Target, an MPN domain-containing protein from an unclassified Candidatus Micrarchaeota: MHEVYLHHNALQKAEKHFLKQAESRLEAMGLLSGQILSWKGQAYTVVNDYLTSENNATSVSVRFTRQAFSELAKQYHSSPRQIIIGWMHSHPGYGCFLSSTDLATQAKYFTEPFHVALVADPLKKEKGRMLLRAFKTTGPDSYRETSYAVIQKK
Starting minibinder, 91 residues: GDIFMELMIAALLVIPLLQRLVRKGELDEDTLEEIKENIEDIVVYINDDGNIVITLKFLVPYYDDDGDPVFYQKYVIITIDDDGELYVEIR

Everything below, from the complexes to the verdicts on binding, was computed by a structure prediction model; nothing was measured in an assay. The edits were tried in turn, each on the best design so far, called the incumbent. The starting design was the first incumbent.

The site on the target combines greasy and charged patches. Met29, Leu31 and Trp87 lie on strands, near a helix carrying Thr101, Asp102, Thr105, Lys108 and Tyr109. Another target strand, Val62 to Thr65, leads to a helix that offers Arg66, Phe69, Leu72 and Tyr76. The binder met this surface with two main elements. Its first helix, from Phe4 to Pro16, lay across the greasy patch, with Glu6 paired to the target's Lys108. Its first strand ran beside the target's Val62–Phe64 stretch, joined to it by backbone hydrogen bonds, with Asp41 paired to the target's Arg63.

The first mutant, A11G/I42V, trimmed one side chain in the first helix and one in the first strand, and was predicted to improve binding by a large margin. Ala11 had rested on the target's Phe64, while Gly11 made only slight contact with Phe64 and Leu72. Val42 kept everything Ile42 had: the backbone hydrogen bond with Phe64 and the packing on Phe64 and Phe69. The contacts don't explain so large a gain, though smaller side chains may have eased crowding there. The pair became the incumbent.

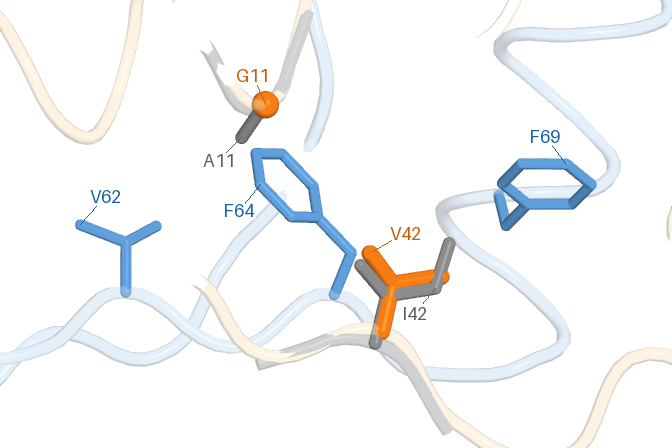
Close-up of A11G and I42V beside the target's Val62, Phe64 and Phe69, with the old side chains gray, the new ones orange and the target's residues blue. Here and below, any dashes link polar atoms that lie close in one sampled model; the description keeps to bonds found in a majority of the models.

Next came M5K/M8I, both in the first helix, and computed binding went up again, clearly though less dramatically. Met5 had sat against the target's Met29, Trp87 and His89. Lys5 kept the first two and formed salt bridges with the target's Glu27 and Asp102. Ile8 still touched the target's Met29, Asn55 and Val62 but gave up Phe64. Lysine's positive charge plausibly suited the two acids, but the trial can't separate its effect from that of Ile8. Both substitutions were carried forward.

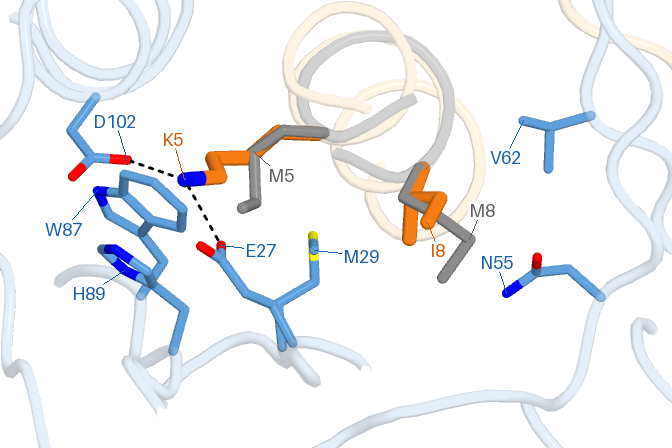
Close-up of M5K and M8I, with the target's Glu27, Met29, Asn55, Val62, Trp87, His89 and Asp102.

K5E/L12M, again in the first helix, was predicted to be severely damaging. Glu5 put a negative charge near the target's Glu27 and Asp102, where Lys5 had made salt bridges, and it lost contact with Trp87. Met12 kept its backbone hydrogen bond to the target's Tyr76 but left Gly30 and Ser53. Repulsion between like charges probably hurt, although Met12 may share the blame. The incumbent stayed.

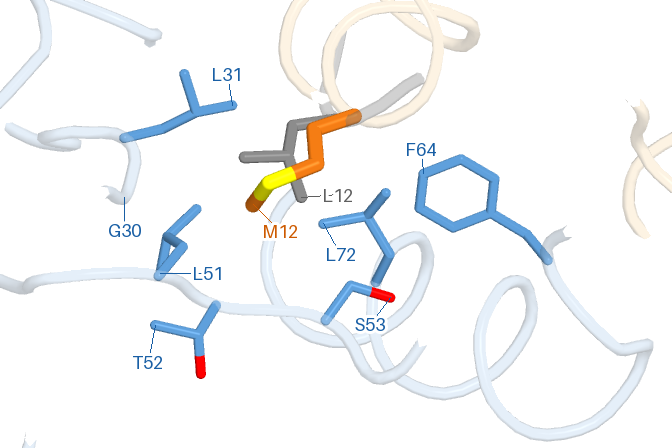
Close-up of L12M, with the target's Gly30, Leu31, Leu51, Thr52, Ser53, Phe64 and Leu72.

E34Q/I39V, in the second helix and the loop before the first strand, was predicted to be tolerated, with binding about the same. Neither Glu34 nor Gln34 had a steady contact with the target. Ile39 had packed on the target's Arg66 and Phe69, with a backbone hydrogen bond to Arg66; Val39 held only Phe69. Valine is still greasy, which may be enough beside Phe69. With no gain, the mutant was set aside.

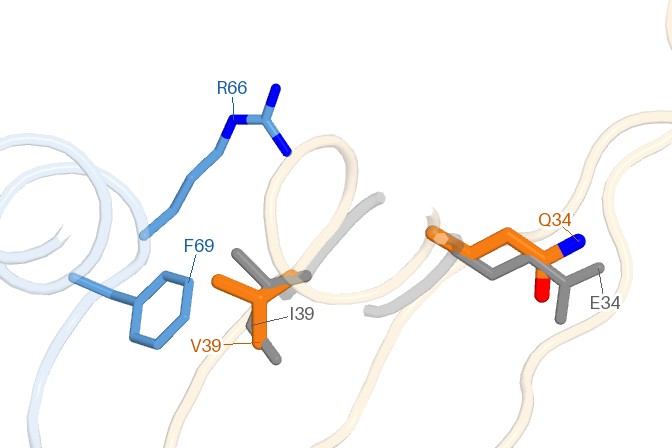
Close-up of E34Q and I39V, with the target's Arg66 and Phe69.

L12I/I80M paired the middle of the first helix with the third strand, and was predicted to weaken binding greatly. Ile12 kept the target's Leu31 and Thr52 and the backbone bond to Tyr76, and it gained Phe64, but it lost Gly30, Ser53 and Leu72. Met80 packed on the target's Tyr109, which Ile80 had only grazed. Since position 80 gained contact, the differently branched side chain at 12 is the likelier problem, though this wasn't tested alone. The incumbent was unchanged.

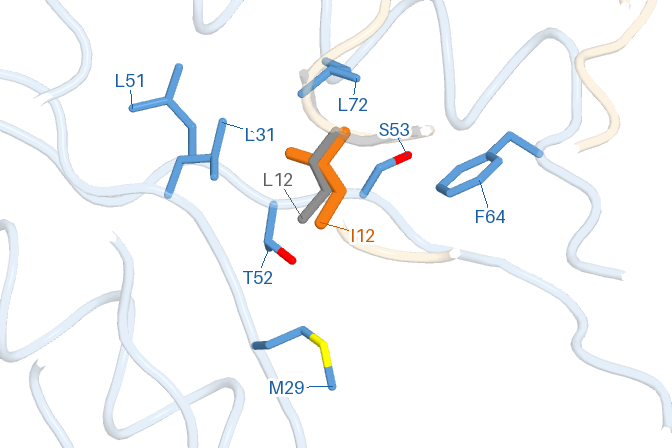
Close-up of L12I, with the target's Met29, Leu31, Leu51, Thr52, Ser53, Phe64 and Leu72.

E6D/D41M, on the first helix and first strand, was predicted to impair binding. Asp6 looked well placed: it kept a backbone hydrogen bond to the target's Tyr109 and gained a salt bridge with Lys108 and a hydrogen bond to Thr105. Met41 still touched the target's Arg63, but the salt bridge Asp41 had made was gone. Losing that charge pair is the likelier cause, without being proven. Neither substitution was kept.

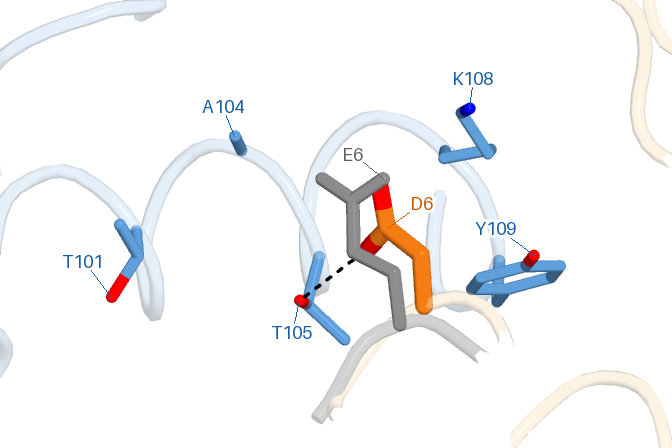
Close-up of E6D, with the target's Thr101, Ala104, Thr105, Lys108 and Tyr109.

F4V/K5M, neighbors near the start of the first helix, was predicted to be advantageous, a plain gain. Val4 touched only the target's Ser59, where Phe4 had also reached Ala57 and Thr58. Met5 gave up both of lysine's salt bridges but packed on the target's Met29, Trp87, Thr101 and Asp102. A greasy side chain probably suits Met29 and Trp87, although Val4 may have contributed. This mutant became the incumbent, with position 5 back to its original methionine.

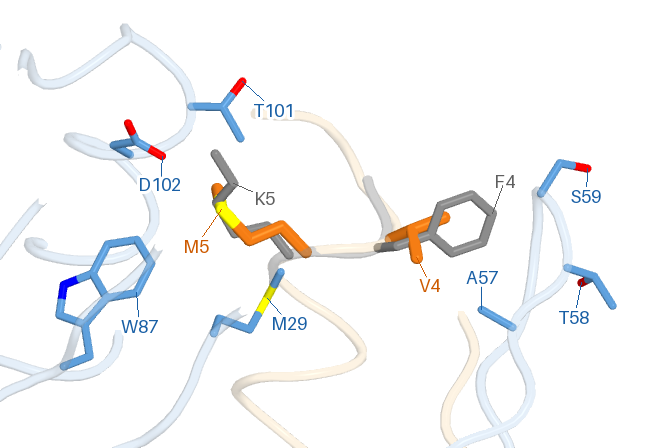
Close-up of F4V and K5M, with the target's Met29, Ala57, Thr58, Ser59, Trp87, Thr101 and Asp102.

With V14S/V43I, in the first helix and first strand, computed binding went down. Both positions kept their partners: residue 14 still lay on the target's Phe69, and residue 43 on Arg63. Elsewhere, Leu12 lost the target's Leu72. Polar serine is probably a poorer match than valine for an aromatic ring, but V43I wasn't tested separately. The incumbent held.

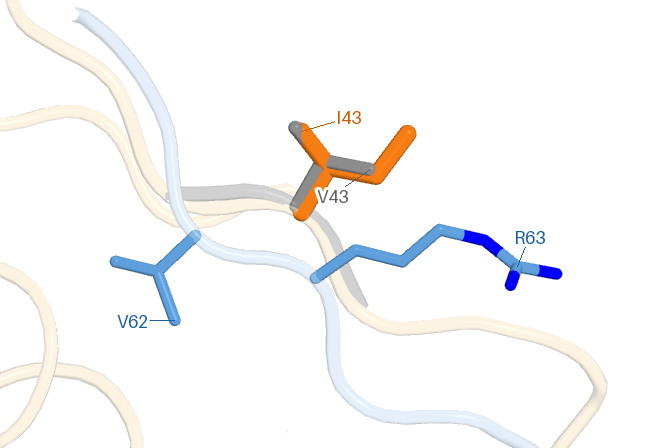
Close-up of V43I, with the target's Val62 and Arg63.

G1D/I35T, at the binder's first residue and in its second helix, left predicted binding about where it was. Gly1 had made a backbone hydrogen bond to the target's Thr101, which Asp1 lost. Ile35 had only brushed the target's Phe69, and Thr35 made no steady contact. These contacts were apparently minor ones. The mutant was not adopted.

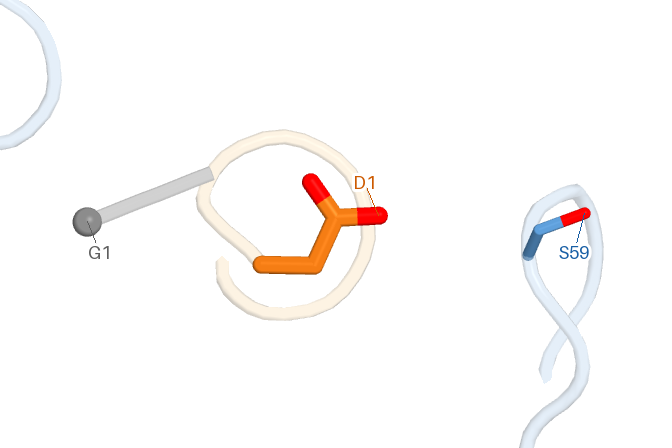
Close-up of G1D near the target's Ser59, with the old binder laid onto the new pose.

G11F/L13W put two large aromatic side chains into the first helix and was predicted to bind far more weakly. Phe11 packed on the target's Ser53, Phe64, Phe69 and Leu72, and Trp13 kept leucine's partners, Leu31, Ile84 and Tyr109, while adding Phe110. Yet Val4 lost Ser59, Ile9 lost Thr105, and Glu6 lost its hydrogen bond to Tyr109. The added bulk probably disturbed the rest of the helix. The incumbent was kept.

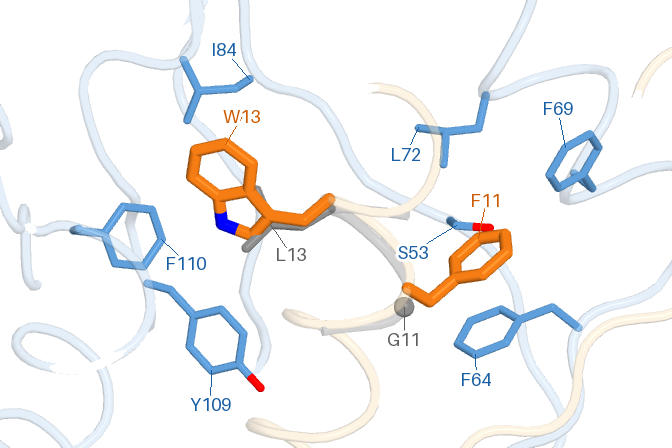
Close-up of G11F and L13W, with the target's Ser53, Phe64, Phe69, Leu72, Ile84, Tyr109 and Phe110.

I8V/E40Y, in the first helix and at the start of the first strand, was also predicted to be highly damaging. Val8 kept the target's Met29 and Val62 but lost Asn55. Glu40 had shared a backbone-to-backbone hydrogen bond with the target's Arg66, and Tyr40 made only passing contact there. Losing that strand pairing is a likely cause, though the smaller residue 8 may have added to it. Neither change was retained.

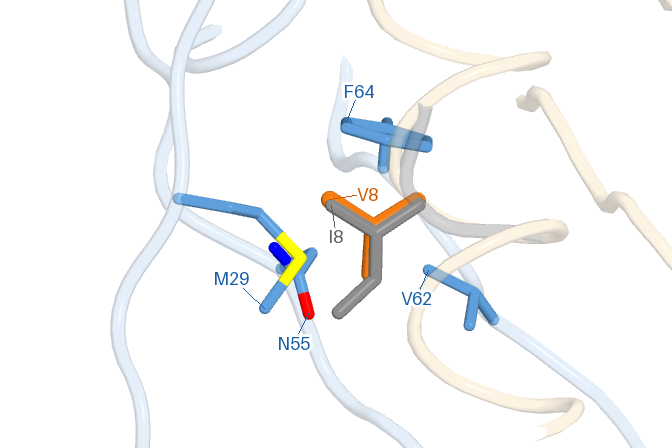
Close-up of I8V, with the target's Met29, Asn55, Val62 and Phe64.

E6L/E40D changed the same strand position along with a helix residue, and predicted binding was essentially unchanged. Leu6 gave up glutamate's salt bridge with the target's Lys108 and its hydrogen bond to Tyr109. In return it packed on Thr105 and Lys108 and made a backbone hydrogen bond to Tyr109. Asp40 preserved the backbone pairing with Arg66. The new contacts at position 6 may have offset the lost charge pair. The incumbent remained in place.

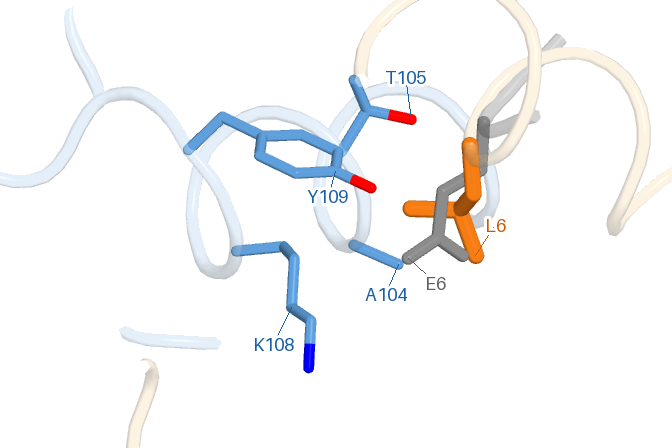
Close-up of E6L, with the target's Ala104, Thr105, Lys108 and Tyr109.

I39A/V42I, in the loop and the first strand, was predicted to bind more weakly. Ala39 kept the target's Phe69 but lost Arg66. Ile42, a return to the starting residue, matched valine's contacts with Phe64 and Phe69. Alanine's small side chain probably covers Phe69 less well, but the bulkier residue 42 could equally be at fault. The design went back to Ile39 and Val42.

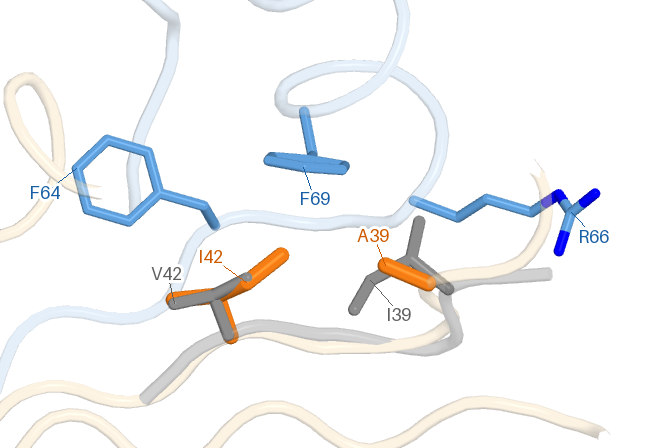
Close-up of I39A and V42I, with the target's Phe64, Arg66 and Phe69.

D41E/D82G, in the first strand and a loop near the third, was predicted to be tolerated, with no real change. Glu41 kept both the salt bridge and the packing on the target's Arg63, as expected when the charge is the same. Residue 82 barely met the target's Lys108 in either form. The incumbent carried on.

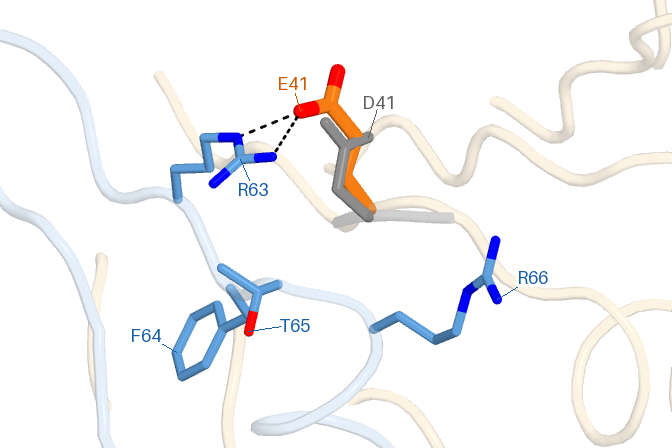
Close-up of D41E, with the target's Arg63, Phe64, Thr65 and Arg66.

M5I/I39L, in the first helix and the loop, was predicted to be damaging, to a moderate degree. Ile5 held the target's Met29 and Trp87 but lost Thr101 and Asp102. Leu39 gained a backbone hydrogen bond to Arg66 and kept Phe69, though it no longer packed on Arg66. Isoleucine is shorter than methionine, which may explain the lost reach at position 5. Both substitutions were dropped.

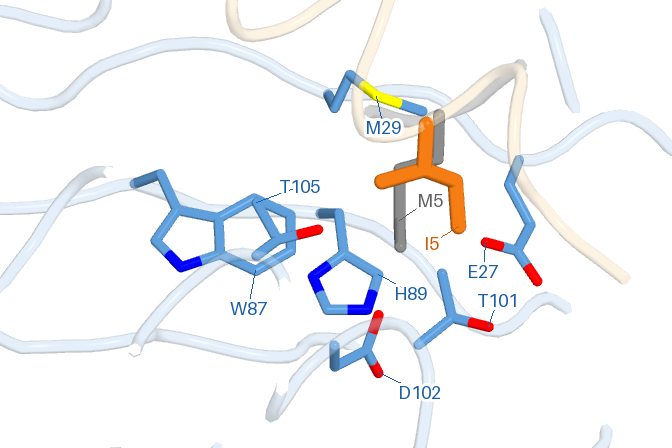
Close-up of M5I, with the target's Glu27, Met29, Trp87, His89, Thr101, Asp102 and Thr105.

L7V/E40G, in the first helix and first strand, was predicted to weaken binding sharply. Val7 kept the target's Val62 but lost Ser61. Gly40 lost the backbone pairing with Arg66, even though Asp41's side chain gained a hydrogen bond to Arg66's backbone. The missing strand pairing probably mattered, as it may have with Tyr40, but here too a helix residue had shrunk. The incumbent was not replaced.

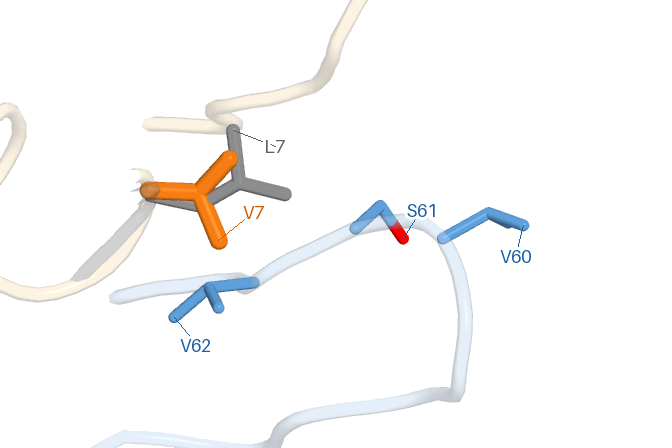
Close-up of L7V, with the target's Val60, Ser61 and Val62.

The best design overall was therefore the F4V/K5M mutant. It differs from the start by F4V, M8I, A11G and I42V, and is predicted to bind far more tightly.

Best design: GDIVMELIIAGLLVIPLLQRLVRKGELDEDTLEEIKENIEDVVVYINDDGNIVITLKFLVPYYDDDGDPVFYQKYVIITIDDDGELYVEIR

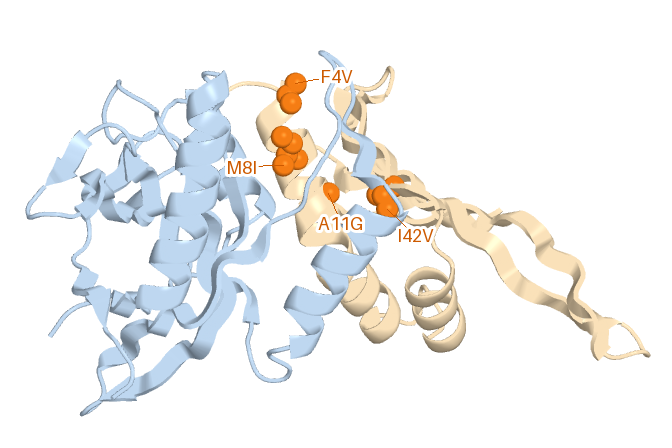
The whole final complex, with the target pale blue, the binder pale orange and the side chains that differ from the start shown as orange spheres.

What this target wants, as far as the predictions go, is a greasy helix beside a well-paired strand. On the helix, position 5 favors a long, uncharged side chain such as methionine against the target's Met29 and Trp87. Lysine was workable there, while glutamate and isoleucine came with losses. Leucine is the safest choice at 12, since both mutants that replaced it fared far worse. Position 14 probably prefers a greasy residue against Phe69, and position 11 a very small one. Position 6 is more forgiving: glutamate and leucine came out about even.

On the strand, position 41 favors an acid for the target's Arg63, with aspartate and glutamate equivalent. Position 40 should keep its backbone pairing with Arg66, as glutamate and aspartate both did. Valine looks like a good fit at 42, and isoleucine or valine at 39. The things to avoid are negative charge near the target's Glu27 and Asp102, large aromatics at 11 and 13, and residues at 40 that break the strand pairing. Most of these lessons come from paired substitutions, so single changes would be the way to test them.